# Reading a Nanobody Interface on Acetolactate Synthase

The surface covered by this nanobody was a patch of strands, flanked by a helix, a loop and the chain's C-terminal tail. It belonged to acetolactate synthase from Roseobacteraceae, and the sequence used may be one domain of that protein.

Target sequence: MSFVAAFAFTASFAVHPVIEVPSGQPLELYEVLVDEVGAEAWVRFRFLAPDISRLGGTVSFADAEGDLAYLCAQVALPYLSEFALSADVVAVTLLDRPVEFGQSDPDATQFIDVFRVTSGSCIWEGL

Starting nanobody: QVQLQESGGGLVQPGGSLRLSCAASGLTSRNYYMSWYRQAPGKERELVATTRSLGDTVQYADSVKGRFTISRDNAKNTVSLQMNSLKPEDTAVYYCNLRDFPNELETNYWGQGTQVTVSS

Backbone model:
Amino acid sequence: MSFVAAFAFTASFAVHPVIEVPSGQPLELYEVLVDEVGAEAWVRFRFLAPDISRLGGTVSFADAEGDLAYLCAQVALPYLSEFALSADVVAVTLLDRPVEFGQSDPDATQFIDVFRVTSGSCIWEGL
Amino acid sequence: QVQLQESGGGLVQPGGSLRLSCAASGLTSRNYYMSWYRQAPGKERELVATTRSLGDTVQYADSVKGRFTISRDNAKNTVSLQMNSLKPEDTAVYYCNLRDFPNELETNYWGQGTQVTVSS
Repeated sequence: MSFVAAFAFTASFAVHPVIEVPSGQPLELYEVLVDEVGAEAWVRFRFLAPDISRLGGTVSFADAEGDLAYLCAQVALPYLSEFALSADVVAVTLLDRPVEFGQSDPDATQFIDVFRVTSGSCIWEGL
Repeated sequence: QVQLQESGGGLVQPGGSLRLSCAASGLTSRNYYMSWYRQAPGKERELVATTRSLGDTVQYADSVKGRFTISRDNAKNTVSLQMNSLKPEDTAVYYCNLRDFPNELETNYWGQGTQVTVSS
């Protein structure tokens, strides 16, 4: 049985540098949520990435696969350290438009990967 | 809704090969993980191999690396596990798993399992 306790911590802190990802696509951090899935602490990093859109976007999942891992390592882990957050799992989500967490939008495109956080590393295990 | 059907299990001698298949039906999602797990009598279920529905990333349990190969056929929503150089320790019920993230929320689907027995 999953317990979902979402704590919305909006990115109202200091301006971050431009996020440069391997694909070169534009994206920005939209929302960081603290969550609990089963007995595990999850921290969800949600990014707006308009170019993944099914309706004219040029970035496929294959193009963005490296971006997801990169964002975990280069954005999520430093963020966790800066704000003293603990996570068993980091979820990285790209969305082509703003969508409330857990809500359905049939026109929205979502790319998501989840990573286990171990010894300062993001590990994709196919959880 | 989503249903998984495994096939390809059986009895094989040590050193032999088997190929498992898992077909997914009722799937509306494009971004999901498909995996094989196994459970031997008296043991916990363990991950064997996993792949994404999209992209090229795969992962294997250390105990099967170099002997097992996971592959997928997206036109048929099917994942397969080629098992070579089978050992008695590979004897287990093998389960197909599909892990989806509808609206970012994790949902797991499981097949009924297929028996693999490695014995002389």

Structures and binding changes alike came from a model's predictions for each variant, not from measurement. Residues are numbered sequentially along each chain, without an antibody numbering scheme.

In the starting model, Y33 of the binder's CDR1 hydrogen-bonded to target D113, W124 and the V114 backbone. CDR2 lay across target W124 and the helix residues F61 and E65. CDR3 reached the strands around target R46 and I112, and the loop containing target F101. Each step modified the template, meaning the best design up to that point.

## CDR3 on the strands, CDR2 beside the helix

Step 1 combined T50L, L54F, E104T and E106W. The variant's predicted grip on the target was far looser than before, and the starting design remained the template. Binder E104 had formed a salt bridge with target R46 and a hydrogen bond with T93, and threonine lacks its charge and reach. The other substitutions added bulk near target W124, F61 and V37. No reliable complex emerged, so the blame could not be divided.

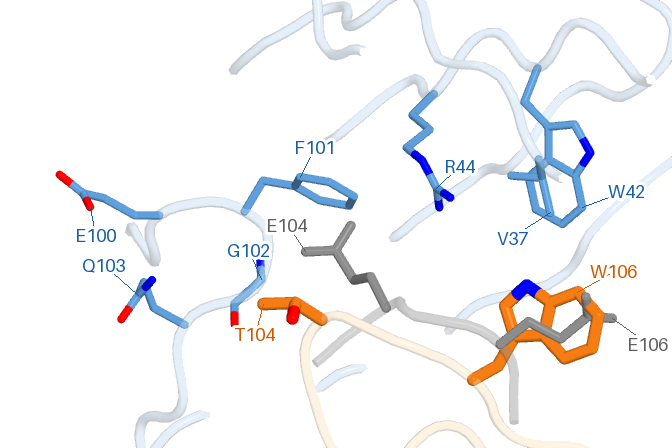
E104T and E106W laid onto the earlier design's pose near target V37, W42, R44 and F101, with old side chains gray, new ones orange and target residues blue. Only one of the repeated predictions is pictured each time, with dashes for its possible hydrogen bonds; only those that persist from model to model count as bonds in the text.

Step 2 introduced T57Y, N103E and E104K. The mutant was expected to bind far less avidly than the template and was dropped. Binder T57 had hydrogen-bonded to target E65, while N103 had rested against target G102, Q103 and S104. The new contacts were uncertain, but lysine at 104 would have brought a positive charge toward target R46, one plausible source of the loss.

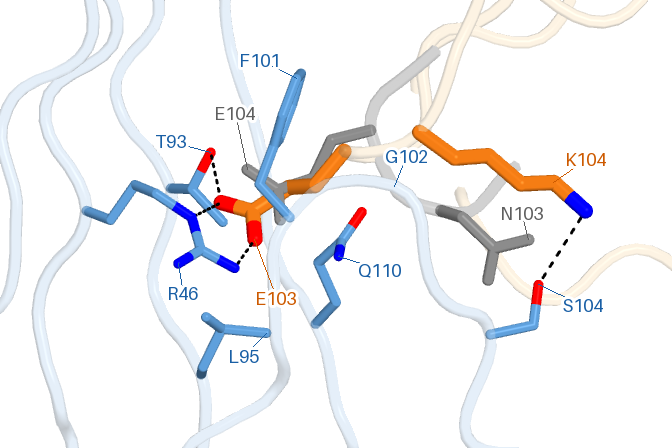
N103E and E104K with target R46, T93, F101, S104 and Q110.

Step 3 made N31F, T50S and G55K. With these included, the binder was predicted to underperform the template, which stayed in place. Binder F31 still touched target F61 but lacked asparagine's hydrogen bond to the I112 backbone. The smaller S50 only grazed target W124 and G126, and binder R52 lost contact with F61. Gains by binder K55 against target E65, and by Q59 along the target's tail, apparently did not compensate.

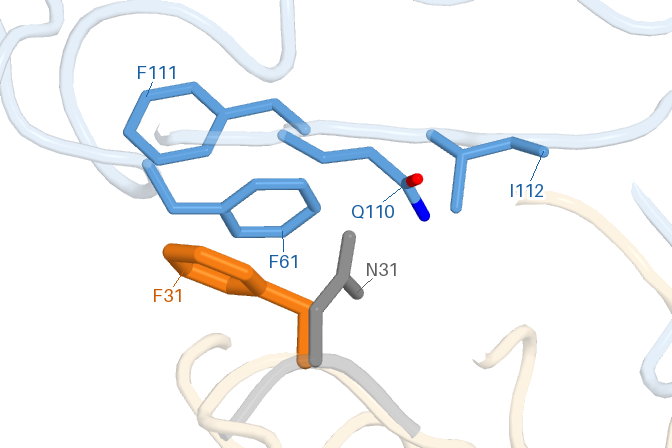
N31F with target F61, Q110, F111 and I112.

Step 4 brought together V58L, R99W and E104F. The modelled hold on the target was much weaker, and none was kept. Binder R99 had hydrogen-bonded to the backbone of target L127, whereas V58 had hardly met the target. Two charged interface residues thus became bulky aromatics, but the variant could not be placed confidently and their effects were not separable.

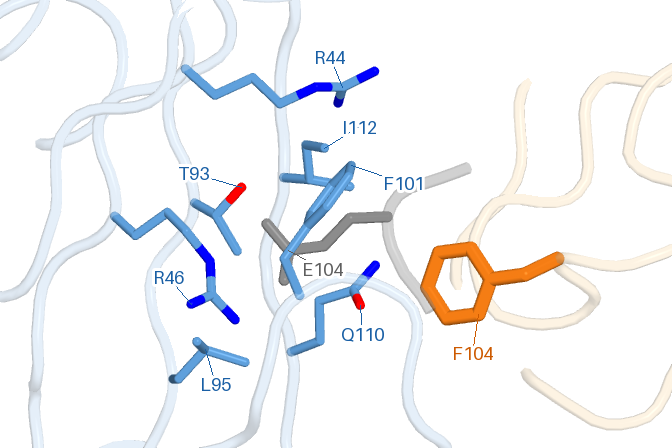
E104F laid onto the earlier design's pose among target R44, R46, T93, Q110 and I112.

Step 5 was the single substitution E106L. The mutant was expected to bind about as well as the template and was not adopted. Glutamate had only brushed target V37, while leucine settled against W42. A hydrophobic side chain suits a tryptophan neighbour, yet the extra contact brought no evident benefit.

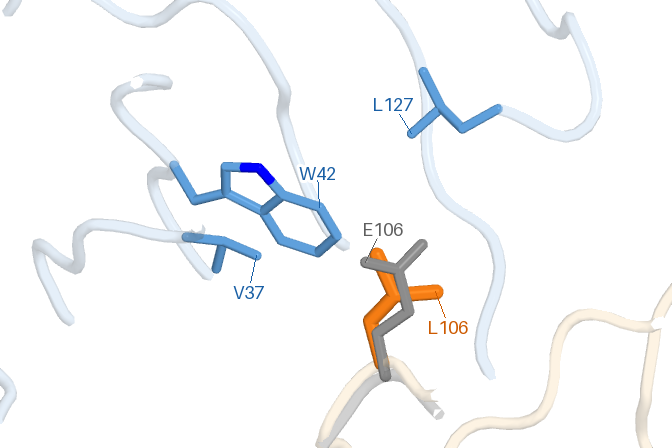
E106L with target V37, W42 and L127.

Step 6 tested E104H alone. Carrying it, the binder was predicted to fall far short of the template, and it was discarded. No dependable pose remained, and this time the loss could be assigned to one position. Histidine can form hydrogen bonds but offers no negative charge to target R46, suggesting that polarity alone could not replace glutamate's charge and shape.

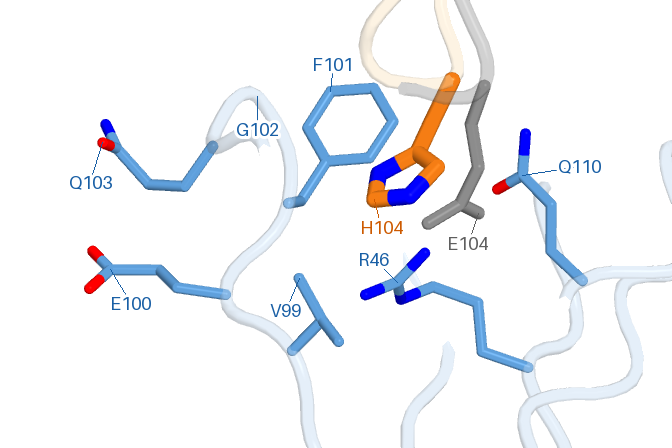
E104H with target R46, F101, G102 and Q110.

## The helix and the surface around target W124

Step 7 combined R52Q, L54Q, V58T and R99K. The variant's computed grip was tighter than before, and it became the template. Binder R52 had formed salt bridges with target E65 and D113; Q52 instead hydrogen-bonded to D113 and still lay against F61 and W124. Binder Q54 kept the contact with target F61, T58 stayed marginal, and K99 touched target L127 without arginine's hydrogen bond. Binder Y33 shifted its packing from target V114 to L127. These contacts did not readily explain the gain, but they showed that the salt bridges at 52 were dispensable in this combination.

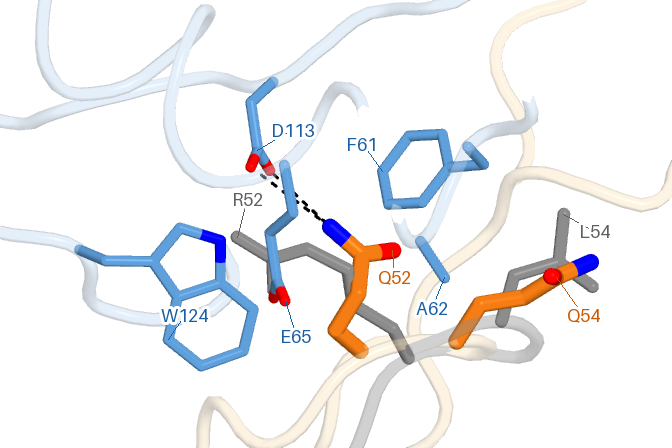
R52Q and L54Q with target F61, E65, D113 and W124.

Step 8 made T57S. The mutant was predicted to bind more avidly than the template and replaced it. Serine preserved threonine's hydrogen bond to target E65 and its contact with W124, and added a bond from its own backbone to E65. Removing a methyl group may have let CDR2 sit closer to the helix, even though the negative charge of binder D56 now lay near that of E65.

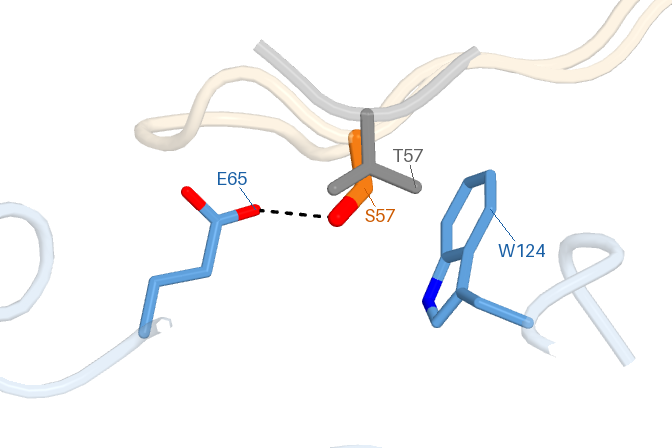
T57S with target E65 and W124.

Step 9 introduced Y33H. With histidine there, the binder was expected to underperform the template, so tyrosine stayed. H33 kept the hydrogen bond to target D113 and gained one to the G126 backbone, but lost those to W124 and the V114 backbone, along with the L127 contact. The shorter side chain probably could not span the partners that tyrosine reached.

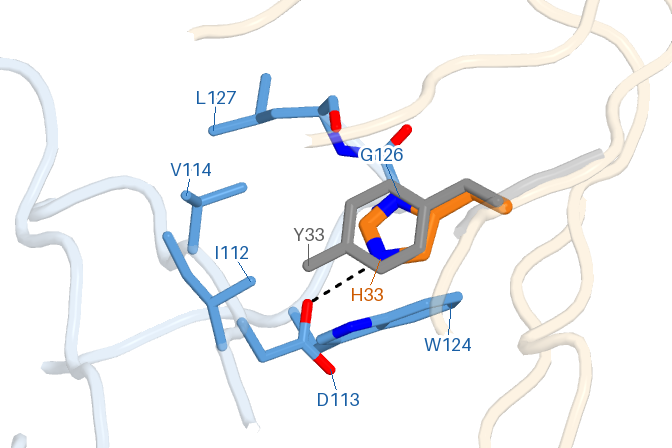
Y33H with target D113, V114, W124, G126 and L127.

Step 10 joined D56N, S57I and Q59M. The predicted grip loosened, and the template was unchanged. Binder N56 removed the like-charge pairing with target E65. However, I57 lost the side-chain hydrogen bond to E65, M59 lost glutamine's bond to the target W124 backbone, and binder E104 no longer leaned on target Q110. The lost polar bonds may have outweighed any relief of repulsion.

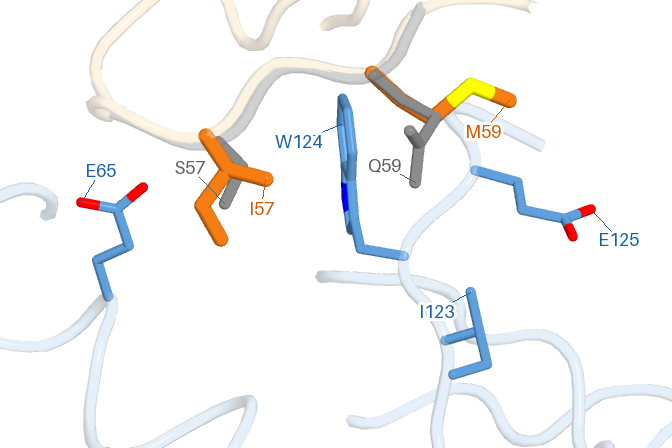
S57I and Q59M with target E65, W124 and E125.

## The strand face, from target W42 to the neighbouring loop

Step 11 made Y32H, P102L and E106L. The mutant was expected to bind more avidly and became the new template. Binder L106 again met target W42, while positions 32 and 102 had no consistent target contact before or after. Binder N31 left target F61 and moved its hydrogen bond from the I112 backbone to that of Q110. Binder Y33 returned from target L127 to V114, and binder F101 picked up L127. Because E106L alone had been neutral in an earlier template, the gain may have involved reshaping of the binder's loops, although no substitution could be credited individually.

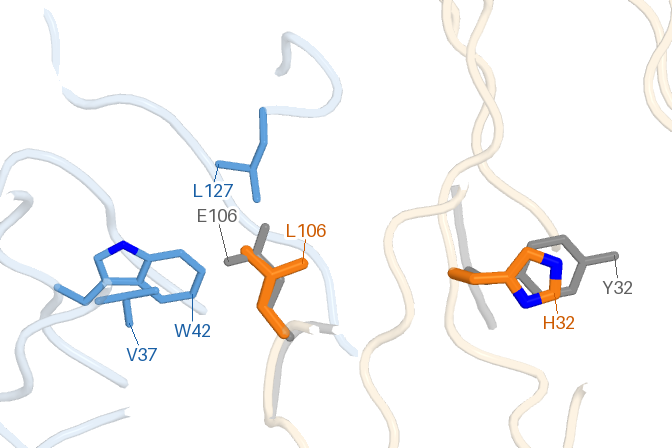
E106L and Y32H with target V37, W42 and L127.

Step 12 introduced T51K, S57D, K99R and F101L. With all four present, the binder was predicted to trail the template by a wide margin, and it was set aside. No trustworthy pose showed why. Aspartate at 57 may have repelled target E65, and leucine at binder 101 may have covered target I112, V114 and L127 less fully than phenylalanine. Binder T51 had scarcely touched the target, and arginine at 99 had been accommodated in the starting design.

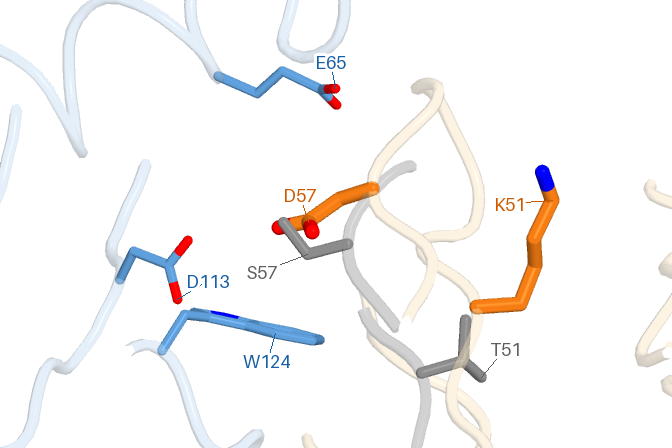
S57D and T51K with target E65, D113 and W124.

Step 13 combined Y33F, F101W and L106M. The modelled grip was far looser, and the template stood. Lacking a hydroxyl, binder F33 made none of tyrosine's hydrogen bonds to target D113, W124 or V114. Binder W101 exchanged target L127 for W42, while M106 lost steady contact with the target. Taken with Y33H, this pointed toward a role for the tyrosine hydroxyl, though the CDR3 substitutions may also have contributed.

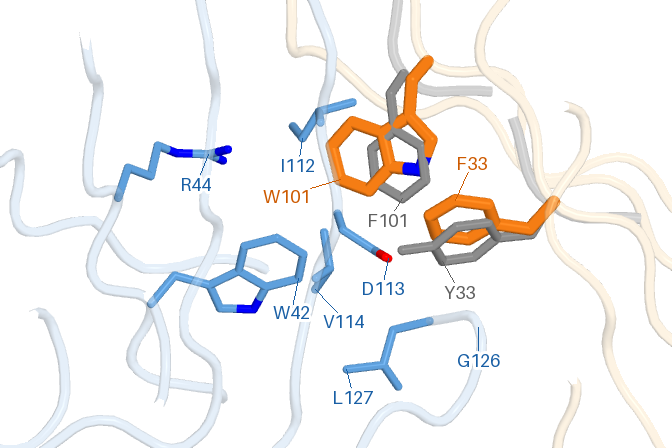
Y33F and F101W with target W42, I112, D113, V114 and L127.

Step 14 made Q54L, T58R, L105A and L106W. The mutant was expected to bind much less avidly and was not carried forward. Binder L105 had rested on target F101 and G102, and L106 on W42. Shrinking one and enlarging the other could have spoiled that fit, but no reliable pose confirmed it. Leucine at 54 had been present at the start, and the effect of arginine at the peripheral position 58 remained unknown.

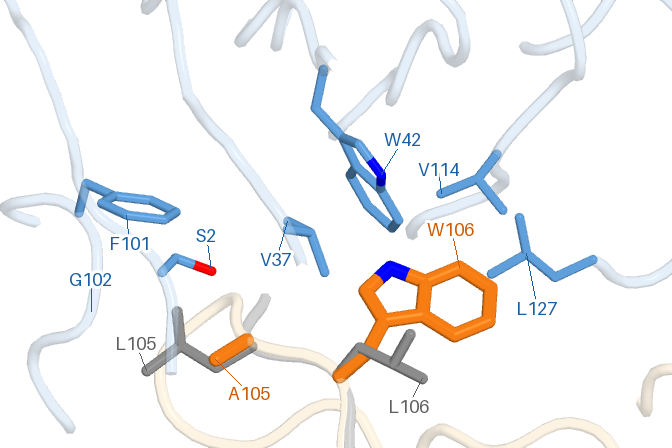
L106W and L105A laid onto the earlier design's pose near target V37, W42, F101 and G102.

Step 15 tested E104R alone. With arginine there, the binder was predicted to underperform the template severely, and glutamate was retained. The complex could no longer be modelled with confidence. Charge reversal probably turned attraction to target R46 into repulsion, and the longer side chain may have disrupted the bonds to target T93 and R44.

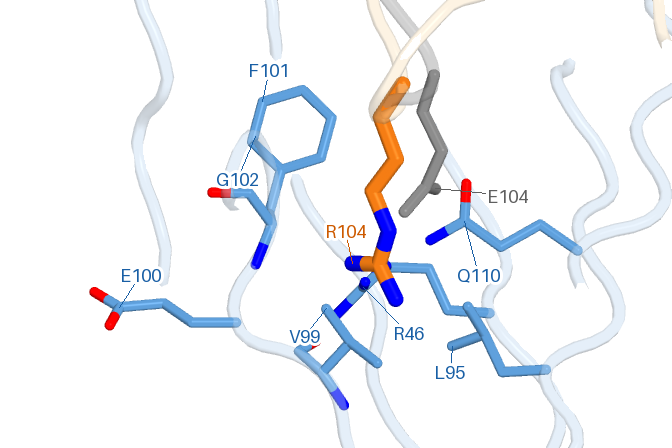
E104R laid onto the earlier design's pose near target R46, L95, F101 and Q110.

## The whole interface

The best design came from step 11 and was predicted to bind far better than the start. It carried Y32H, R52Q, L54Q, T57S, V58T, R99K, P102L and E106L.

Final nanobody: QVQLQESGGGLVQPGGSLRLSCAASGLTSRNHYMSWYRQAPGKERELVATTQSQGDSTQYADSVKGRFTISRDNAKNTVSLQMNSLKPEDTAVYYCNLKDFLNELLTNYWGQGTQVTVSS

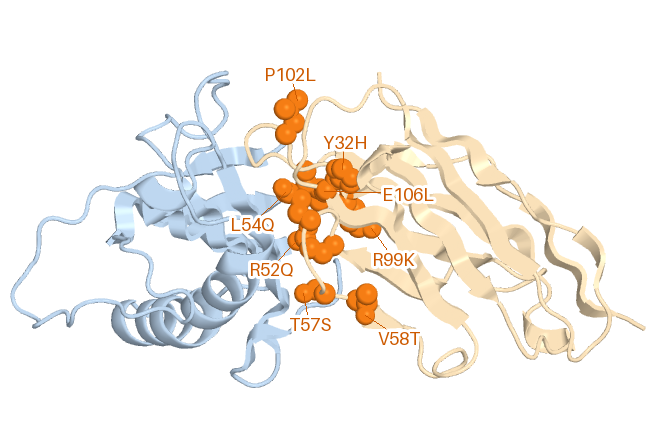
The final complex, with the target pale blue, the binder pale orange and side chains that differ from the start shown as orange spheres.

The predictions favored glutamate at binder 104, paired with target R46 and T93, and tyrosine at 33, bridging target D113, V114 and W124. At binder 57 they favored serine, a small hydroxyl-bearing residue beside target E65. Glutamines at binder 52 and 54 were supported only as part of a group, as were H32, T58, K99 and L102.

Around these polar contacts, the favored design kept binder F101 on target I112, V114 and L127, with leucines at 105 and 106 against the target's loop and W42. The predictions argued most directly against replacing binder E104 or Y33. Less directly, they discouraged removing the hydrogen-bonding side chains at binder 31, 57 and 59, placing an acid at 57, or resizing the hydrophobic residues of CDR3.